The target is a protein from Actinomycetes, annotated only as a conserved protein, and the sequence used may be a single domain of it. The binding site spans one face of a helix, the strand that follows it and nearby loops, and mixes charged side chains with a hydrophobic patch. The binder is a helical minibinder of 64 residues.

Target sequence: MAKIETVYPRLVVSDGAAAIGFYVKALGAEERCRYTDNDGRIVHSEVVIGGVTVAVKDADGTDPSPDNVNGTPVILALYTDDAKAVADRMMEHGATVIFPVRDQFYGERAGRLADPFGHVWMVAQKSGDLSPDEIQRTLTG

Starting binder sequence: SLFRKILKFIDKIEDEKLQDEAYKAYNEMVKASFEEKKKIVEEYVKKHGDPFEELKEILEEAEQ

Here is the predicted structure of the unmutated complex.
Amino acid sequence: MAKIETVYPRLVVSDGAAAIGFYVKALGAEERCRYTDNDGRIVHSEVVIGGVTVAVKDADGTDPSPDNVNGTPVILALYTDDAKAVADRMMEHGATVIFPVRDQFYGERAGRLADPFGHVWMVAQKSGDLSPDEIQRTLTG
Amino acid sequence: SLFRKILKFIDKIEDEKLQDEAYKAYNEMVKASFEEKKKIVEEYVKKHGDPFEELKEILEEAEQ
């Protein structure tokens, strides 16, 4: 079987330069590279968030953004030591709130936000230690 | 900034259902013009109140 060396998300957006700016300012992302075509569109770029590569590119005829398809089925899970502070910073830079940061039944503080480009983030931190069995019992009662 | 002050107002709301409504209003304001923001705040206050006139003061300061 061929060896998979890595996997990472490639986020498609309506404005790649603005998206990179948002991820740098709101999430502390470090831009690693960006490549543009003759029209100035982002063909490919990479930022690093928490040691993980996240690629960013502009939408095209093949690759739609969340705006093009009115949503996204993917949720990017972001873990931090202060979920409220990260969520607030995202909102100050134009994100909207799906669910505000609150204590959740599974032992985390978490919220759900849409970034200005329509990608969806769970912003979470640990707030307690529940075992997998304890979490499963809460779900099924 | 205006959004920072509004977010601080929302943080003070203890009732989670009321706070959810405040975040819905906030979401509508994100890309709205200032006049549209005023209308959104007025509709929120009509439905839910502003007993210490805090939202009114925030908007008045932003107009200056």
């Amino acid at each position: 079987m061929a060896k998979i060396e890595t996997v990472y998300p490639r986020l498609v957006v309506s404005d790649g330069a603005a998206a990179i700016g948002f991820y740098v300012k709101a999430l502390g992302a470090e831009e690693r590279c960006r490549y543009t075509d003759n029209d100035g569109r982002i063909v490919h770029s990479e930022v690093v968030i928490g040691g993980v590569t996240v690629a960013v590119k502009d939408a095209d005829g093949t690759d739609p953004s969340p705006d093009n398809v009115n949503g996204t089925p993917v949720i990017l899970a972001l873990y931090t030591d202060d979920a409220k502070a990260v969520a607030d910073r995202m909102m100050e830079h134009g994100a909207t709130v799906i669910f505000p940061v609150r204590d959740q039944f599974y032992g985390e503080r978490a919220g759900r936000l849409a970034d200005p480009f329509g990608h969806v983030w769970m912003v979470a931190q640990k707030s307690g230690d529940l075992s997998p069995d304890e979490i499963q019992r809460t779900l099924t009662g | 900034s205006l959004f920072r002050k509004i977010l601080k107002f929302i943080d003070k709301i203890e009732d989670e259902k009321l706070q959810d409504e405040a975040y819905k209003a906030y979401n509508e304001m994100v890309k709205a013009s200032f006049e549209e923001k005023k209308k959104i705040v007025e509709e929120y206050v009509k439905k839910h109140g502003d007993p210490f006139e805090e939202l009114k003061e925030i908007l008045e300061e932003a107009e200056q």

In the starting model, binder helix 1 lies against target K84, D88, M91 and E92 on the helix, while binder helix 2 runs from R102 past P100, V97 and T96 to G94. All structures, and every gain, loss or lack of change described here, are computational estimates rather than measurements. Each variant is made from, and compared with, the working design, which is the best design up to that point. Edits always refer to binder residues.

## Variant 1: E16→Q/K31→I

The double edit E16→Q/K31→I is predicted to impair binding severely. In the starting design, E16 on helix 2 lies against target R102, forming a salt bridge and a backbone hydrogen bond with it, while K31, in a loop, only grazes target P116. The variant cannot be placed on the target with confidence, so its contacts are unknown. Both edits remove a charge, but neither can be singled out as the cause, and both are discarded.

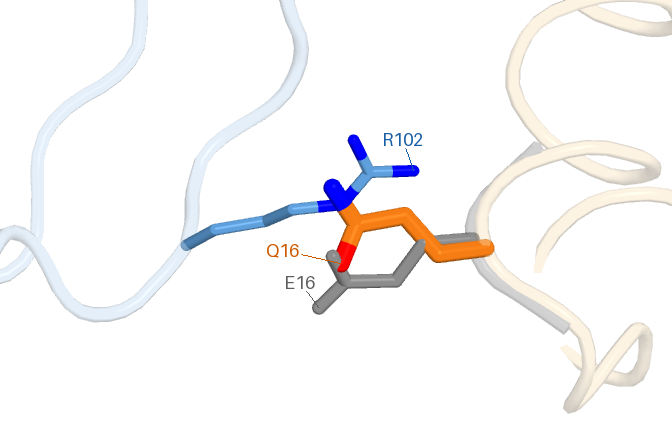
Close-up of E16→Q near target R102, with the old side chain in gray, the new one in orange and target residues in blue. Here and below, any dashes link polar atoms that lie close in one sampled model; a bond that most other predictions lack is treated as absent in the text.

## Variant 2: D20→N

D20→N is predicted to impair binding. D20, on helix 2, forms a salt bridge with target R102, which the similarly sized but neutral asparagine reduces to a hydrogen bond. The backbone hydrogen bond from binder E16 to R102 also disappears. The arginine probably favors a charged partner at position 20, and the aspartate stays.

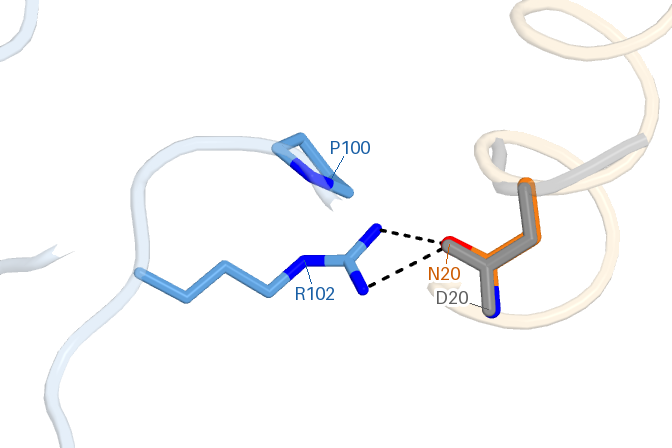
D20→N with target P100 and R102.

## Variant 3: H48→Y

With H48→Y, binding is predicted to improve. Position 48 is on helix 3, where neither histidine nor tyrosine makes a lasting contact with the target. The backbone hydrogen bond between binder E16 and target R102 is again lost, so it appears dispensable. The contacts do not explain the gain, which might arise within the binder's own fold. Y48 enters the working design.

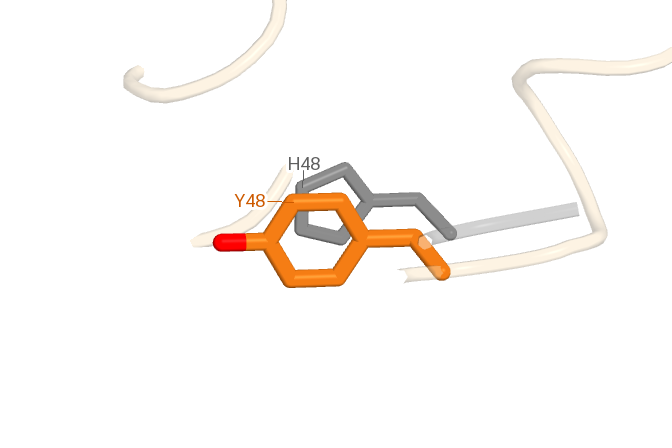
H48→Y, with no target residue close enough to be drawn.

## Variant 4: V30→M

V30→M is predicted to leave binding essentially unchanged. V30, at the end of helix 2, rests against target G94 and T96, whereas methionine keeps only the G94 contact. Glycine has no side chain and leaves its backbone exposed, a surface that either nonpolar residue can apparently cover. The working design retains valine.

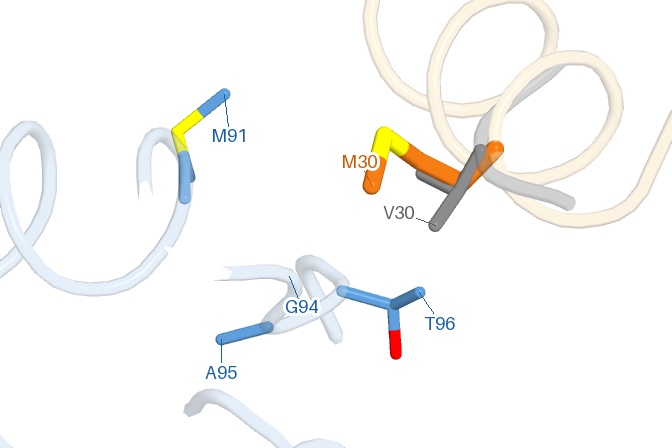
V30→M with target M91, G94, A95 and T96.

## Variant 5: E16→P

Predicted binding is about the same after E16→P. The glutamate lies along target R102 and forms a salt bridge with it, while proline merely brushes the arginine. Proline is often tolerated at the start of a helix, as here, and binder D20 remains available to pair with R102. The E16 charge thus seems nonessential, although the edit offers no advantage and is not adopted.

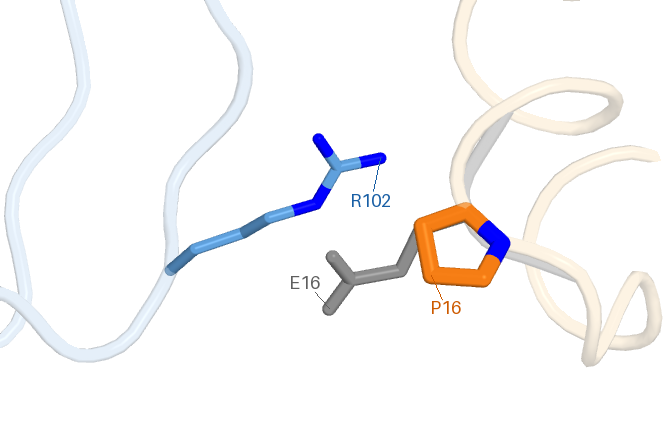
E16→P beside target R102.

## Variant 6: N27→S

For N27→S, a large loss of binding is predicted. N27, on helix 2, sits against T96 and V97 of the target strand and hydrogen-bonds to the V97 backbone. Serine preserves that bond and the T96 contact but no longer nestles against V97. The shorter side chain may fit the strand less well, which suggests that a hydrogen bond alone is insufficient. N27 is kept.

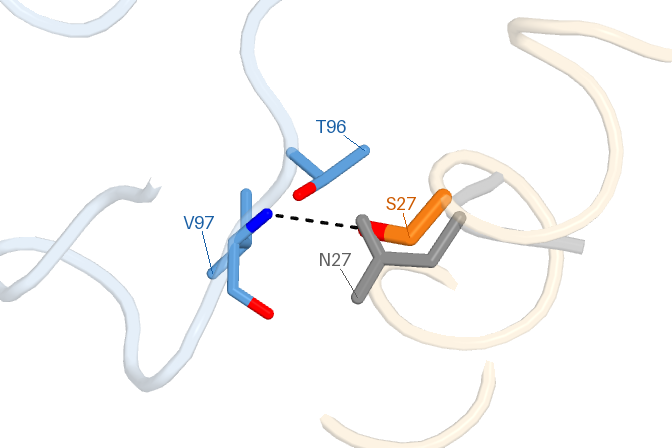
N27→S with target T96 and V97.

## Variant 7: N27→D

N27→D is predicted to impair binding greatly. No reliable pose emerges to compare with the contacts that N27 makes at target T96 and V97. Aspartate has nearly the shape of asparagine, but it is charged and lacks the amide NH2 that can donate a hydrogen bond. Placing that charge against the strand backbone is plausibly costly, and the edit is dropped.

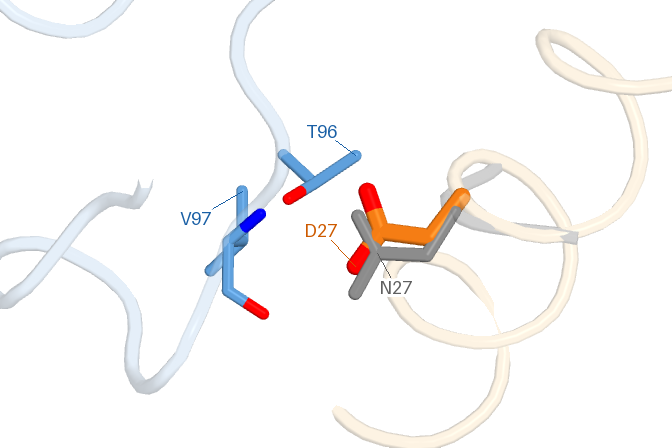
N27→D with target T96 and V97, the variant laid onto the earlier design's pose.

## Variant 8: Q19→R

The edit Q19→R is predicted to impair binding sharply. Q19, on helix 2, hydrogen-bonds to target R102. The new arginine finds no stable partner on the target, and binder E16 also stops lying against R102. A likely reason is that a hydrogen-bond acceptor has been replaced by a positive charge close to another positive charge. Glutamine remains in the working design.

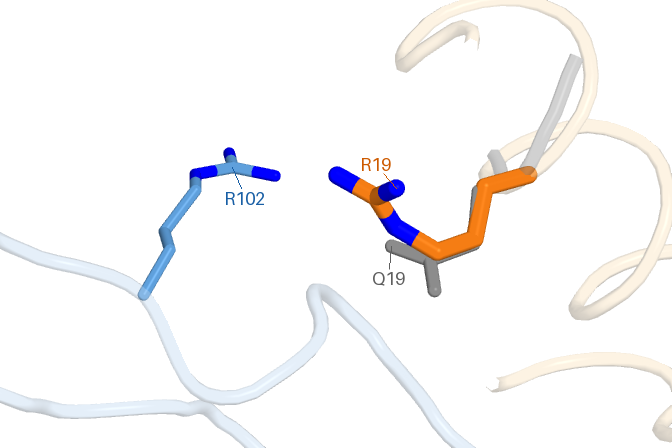
Q19→R near target R102.

## Variant 9: Y26→M/V45→I

Together, Y26→M/V45→I are predicted to improve binding. Y26, on helix 2, leans on target M91 and hydrogen-bonds to its backbone. Methionine gives up the bond but keeps the nonpolar contact. Position 45, on helix 3, stays clear of the target as either valine or isoleucine. A flexible side chain may settle better against M91, or the larger isoleucine may firm up the binder's fold, but the two contributions cannot be separated. Both edits are carried forward.

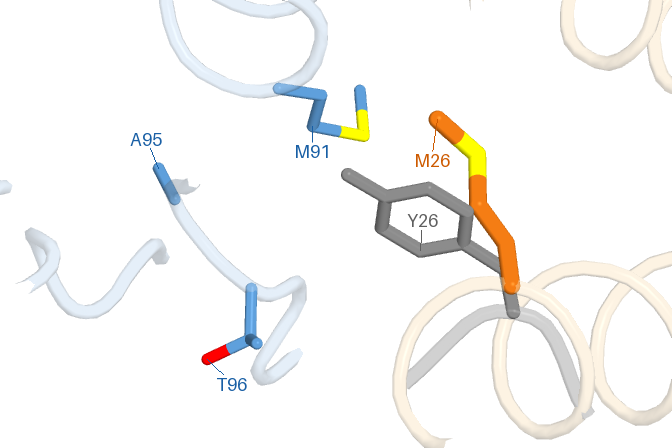
Y26→M with target M91, A95 and T96.

## Variant 10: M26→I

M26→I is predicted to impair binding substantially. Isoleucine loses the contact that methionine makes with target M91, and binder R4 no longer lies against target E92. Tyrosine and methionine both reach M91, whereas isoleucine is shorter and branches next to the backbone. Reach and shape therefore seem to matter here beyond hydrophobicity alone, and M26 stays.

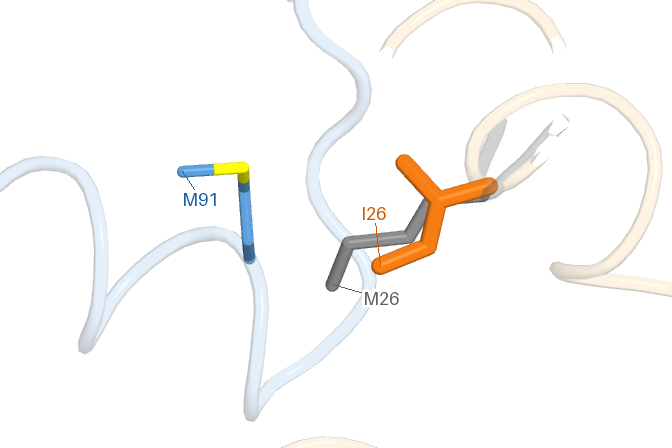
M26→I near target M91.

## Variant 11: F3→M/V30→F

The prediction for F3→M/V30→F is impaired binding. F3, on helix 1, only skims target M91 and E92, and methionine retains just a faint touch on E92. At position 30, phenylalanine exchanges valine's contact with target T96 for one with H93 while remaining on G94. Variant 4 lost the T96 contact without penalty, so that loss is an unlikely explanation by itself. The rigid ring may be too bulky, but M3 could also be responsible. Neither edit is kept.

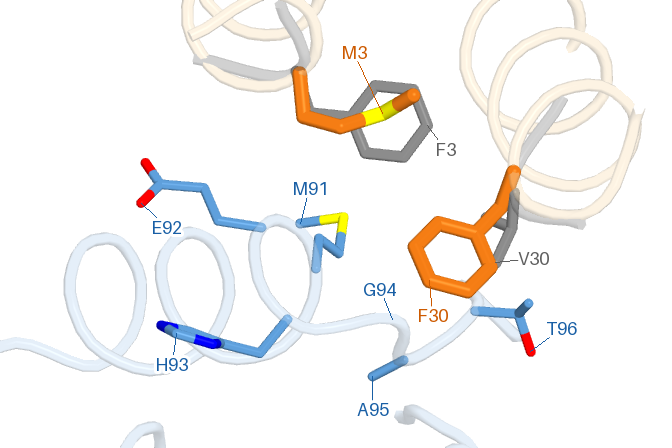
V30→F and F3→M with target M91, E92, H93, G94, A95 and T96.

## Variant 12: R4→F/D20→V

R4→F/D20→V is predicted to impair binding heavily. R4, on helix 1, lies against target E92 and forms a salt bridge with it, but phenylalanine hardly reaches the glutamate. Valine at position 20 loses the salt bridge to target R102 and makes no contact in its place. Nonpolar side chains thus replace charge partners at both ends of the site. Variant 2 suggests that losing D20 accounts for some of the cost, while the share due to R4 is unknown. The working design is unchanged.

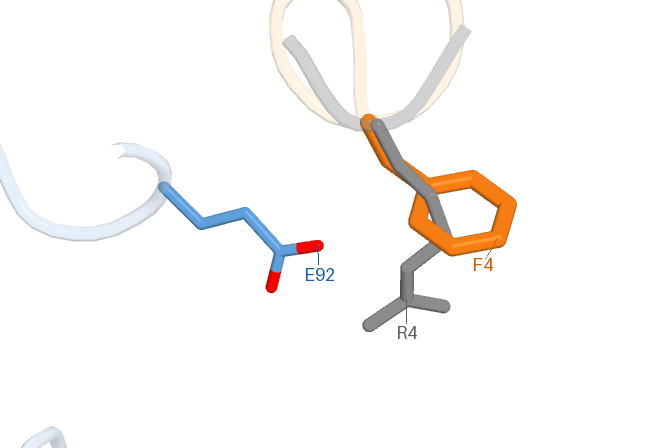
R4→F beside target E92.

## Variant 13: N27→S

N27→S, now made in a design carrying M26 and I45, is predicted to impair binding markedly. As in variant 6, serine keeps the target T96 contact and the hydrogen bond to the V97 backbone but loses the close fit against V97. Binder L7 gains a contact with target E92, which evidently does not compensate. Asparagine is again retained.

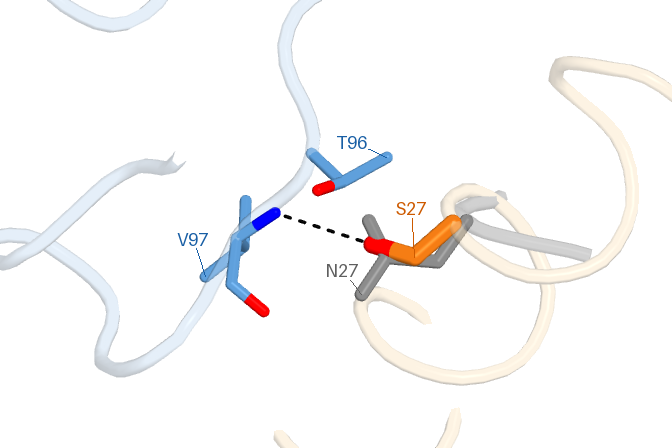
N27→S against target T96 and V97.

## Variant 14: N27→R

With N27→R, predicted binding is far poorer. The complex is too uncertain to show what replaces the asparagine's contacts with target T96 and V97. Arginine can donate hydrogen bonds, but it is long and charged, and probably cannot be accommodated where helix 2 runs close to the strand. It is not adopted.

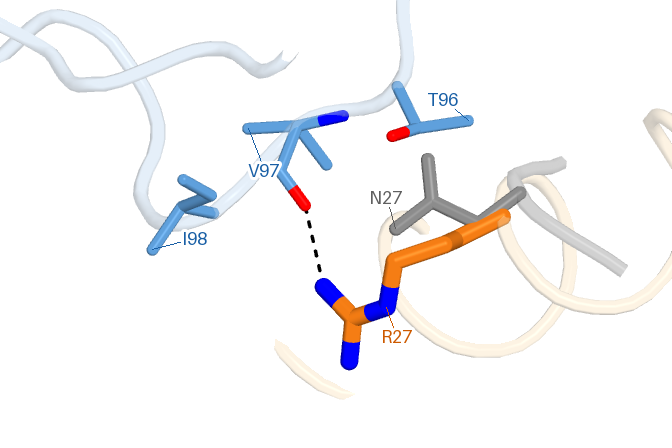
N27→R with target T96, V97 and I98.

## Variant 15: D11→G

D11→G is predicted to impair binding. D11, on helix 1, forms a salt bridge with target K84 while sitting near the like-charged target D88. Glycine removes both the attraction and the repulsion, and has no contact of its own. The salt bridge may outweigh the repulsion, although glycine also tends to destabilize helices and could act that way. D11 stays.

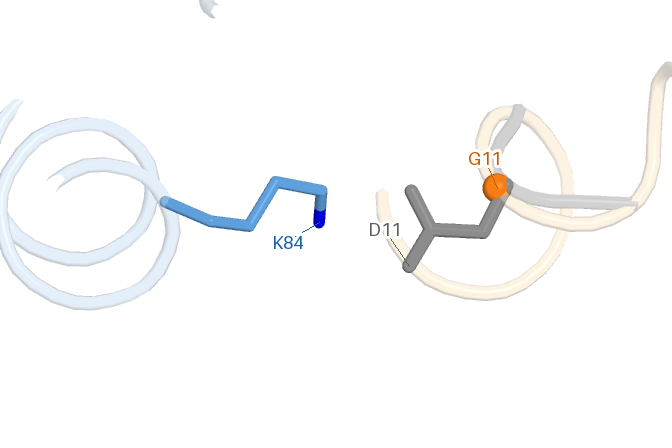
D11→G near target K84.

## Variant 16: L7→R/K31→H

A severe impairment of binding is predicted for L7→R/K31→H. In the working design, L7 on helix 1 lies against target D88 and M91, and K31 has no persistent target contact. The variant yields no dependable pose. Arginine might seem suited to the nearby acidic residues, but it puts a charge where leucine covers the nonpolar M91. That is a plausible cause, yet K31 is also changed here, as in variant 1, and cannot be ruled out. Both edits are set aside.

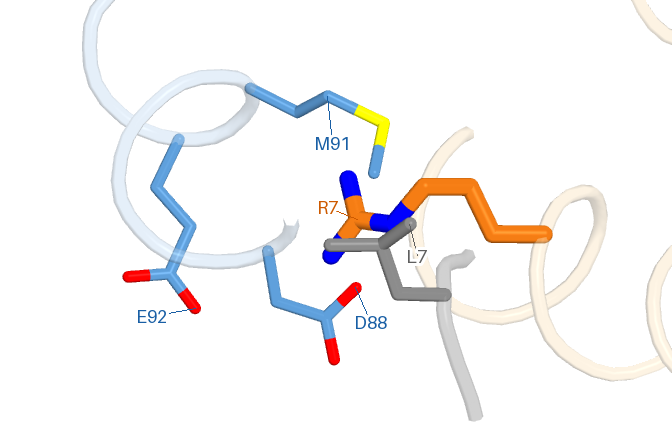
L7→R with target D88, M91 and E92.

## Variant 17: N27→M

N27→M is predicted to impair binding strongly, and the variant has no well-defined position on the target. Methionine is uncharged, but it is longer than asparagine and lacks the amide suited to bonding with the target V97 backbone. Nonpolar bulk appears to be no substitute for a compact polar group on this strand, so N27 remains.

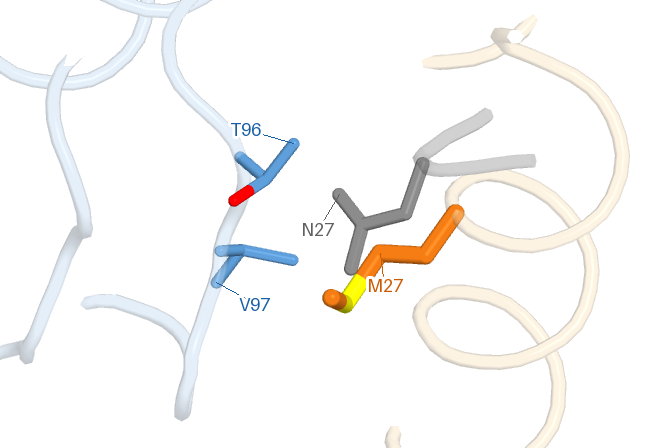
N27→M with target T96 and V97.

## Variant 18: F3→N

F3→N is predicted to improve binding. Where phenylalanine makes only glancing contact with target M91 and E92, asparagine settles against E92 and hydrogen-bonds to its backbone. Carbonyl groups near the end of a helix often lack partners, which may explain why a small amide serves better here than a loosely placed ring. N3 joins the working design.

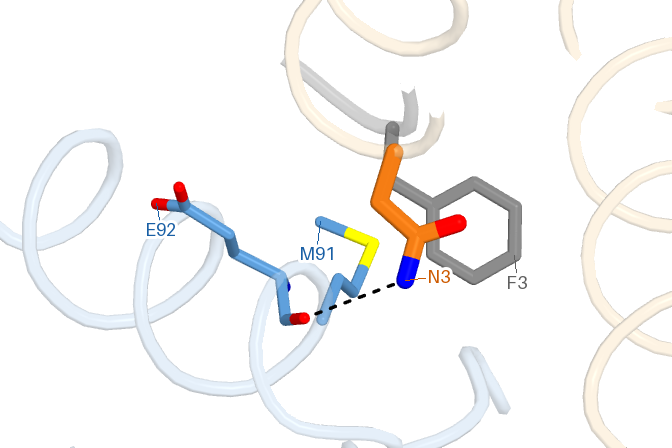
F3→N with target M91 and E92.

## Variant 19: N27→D

N27→D, made in the design carrying N3, is predicted to impair binding greatly. This time a pose is obtained, and aspartate shows the same contacts as asparagine does in this design, lying on target T96 and hydrogen-bonding to the V97 backbone. Binder V30 loses its contact with T96, but these contacts hardly explain so large a drop. The cost of partly burying a negative charge is a reasonable inference, and the edit is not kept.

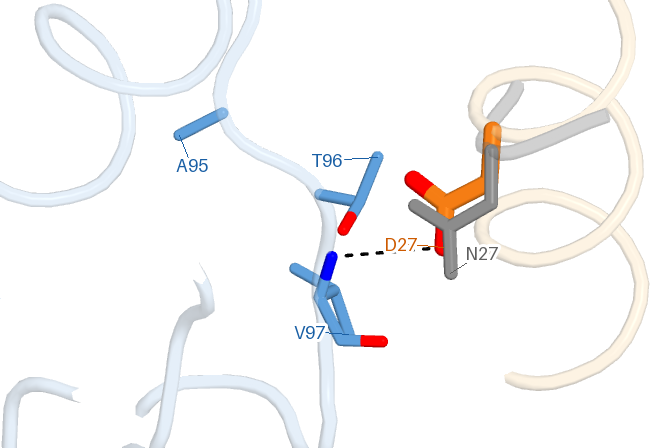
N27→D with target A95, T96 and V97.

## Final design

The best design overall is variant 18, which carries F3→N/Y26→M/V45→I/H48→Y relative to the start. It is predicted to bind much better than the starting design, and its interface is modelled with confidence.

Final binder sequence: SLNRKILKFIDKIEDEKLQDEAYKAMNEMVKASFEEKKKIVEEYIKKYGDPFEELKEILEEAEQ

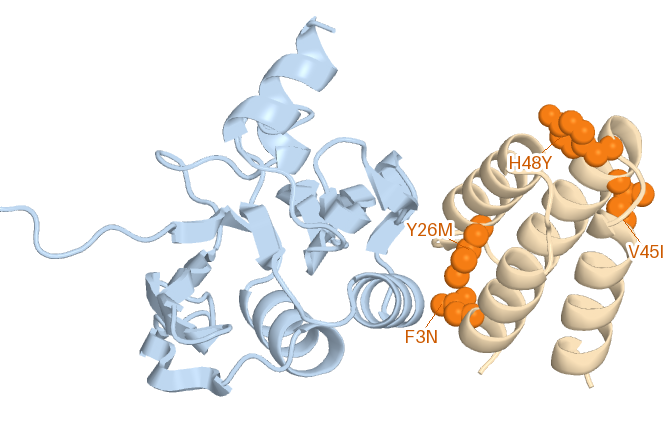
The whole final complex, with the target in pale blue, the binder in pale orange and the side chains that differ from the start as orange spheres.

## What the target wants from a binder

The predictions favor a nonpolar center flanked by well-placed polar groups. At the center, binder L7 and Y23 cover target M91, and Y23 extends over V97 and P100, although Y23 was never varied. Position 26 favors methionine over the branched isoleucine, even though M26 is not among the steady contacts in the final model. Position 30, over target G94, accepts valine or methionine.

Compact, neutral amides are favored against the exposed target backbone, with binder N3 at E92 and N27 at V97. Position 27 is especially demanding, since serine, aspartate, arginine and methionine all bring large predicted losses.

Around target R102, the predictions favor an acidic residue at binder position 20 and a neutral hydrogen-bonding glutamine at 19, while position 16 can give up its charge to proline. On helix 1, D11 pairs with target K84 and R4 with target E92, though R4 was only changed alongside another edit. I45 and Y48 accompany predicted gains without touching the target, so the binder's own fold also deserves attention.

The changes to avoid are a positive charge at position 19 beside target R102, removal of the acids at 11 and 20, isoleucine at 26, and a shorter, longer or charged residue at 27. Arginine at 7 and phenylalanine at 4 or 30 also appear unfavorable, but that evidence comes only from paired edits.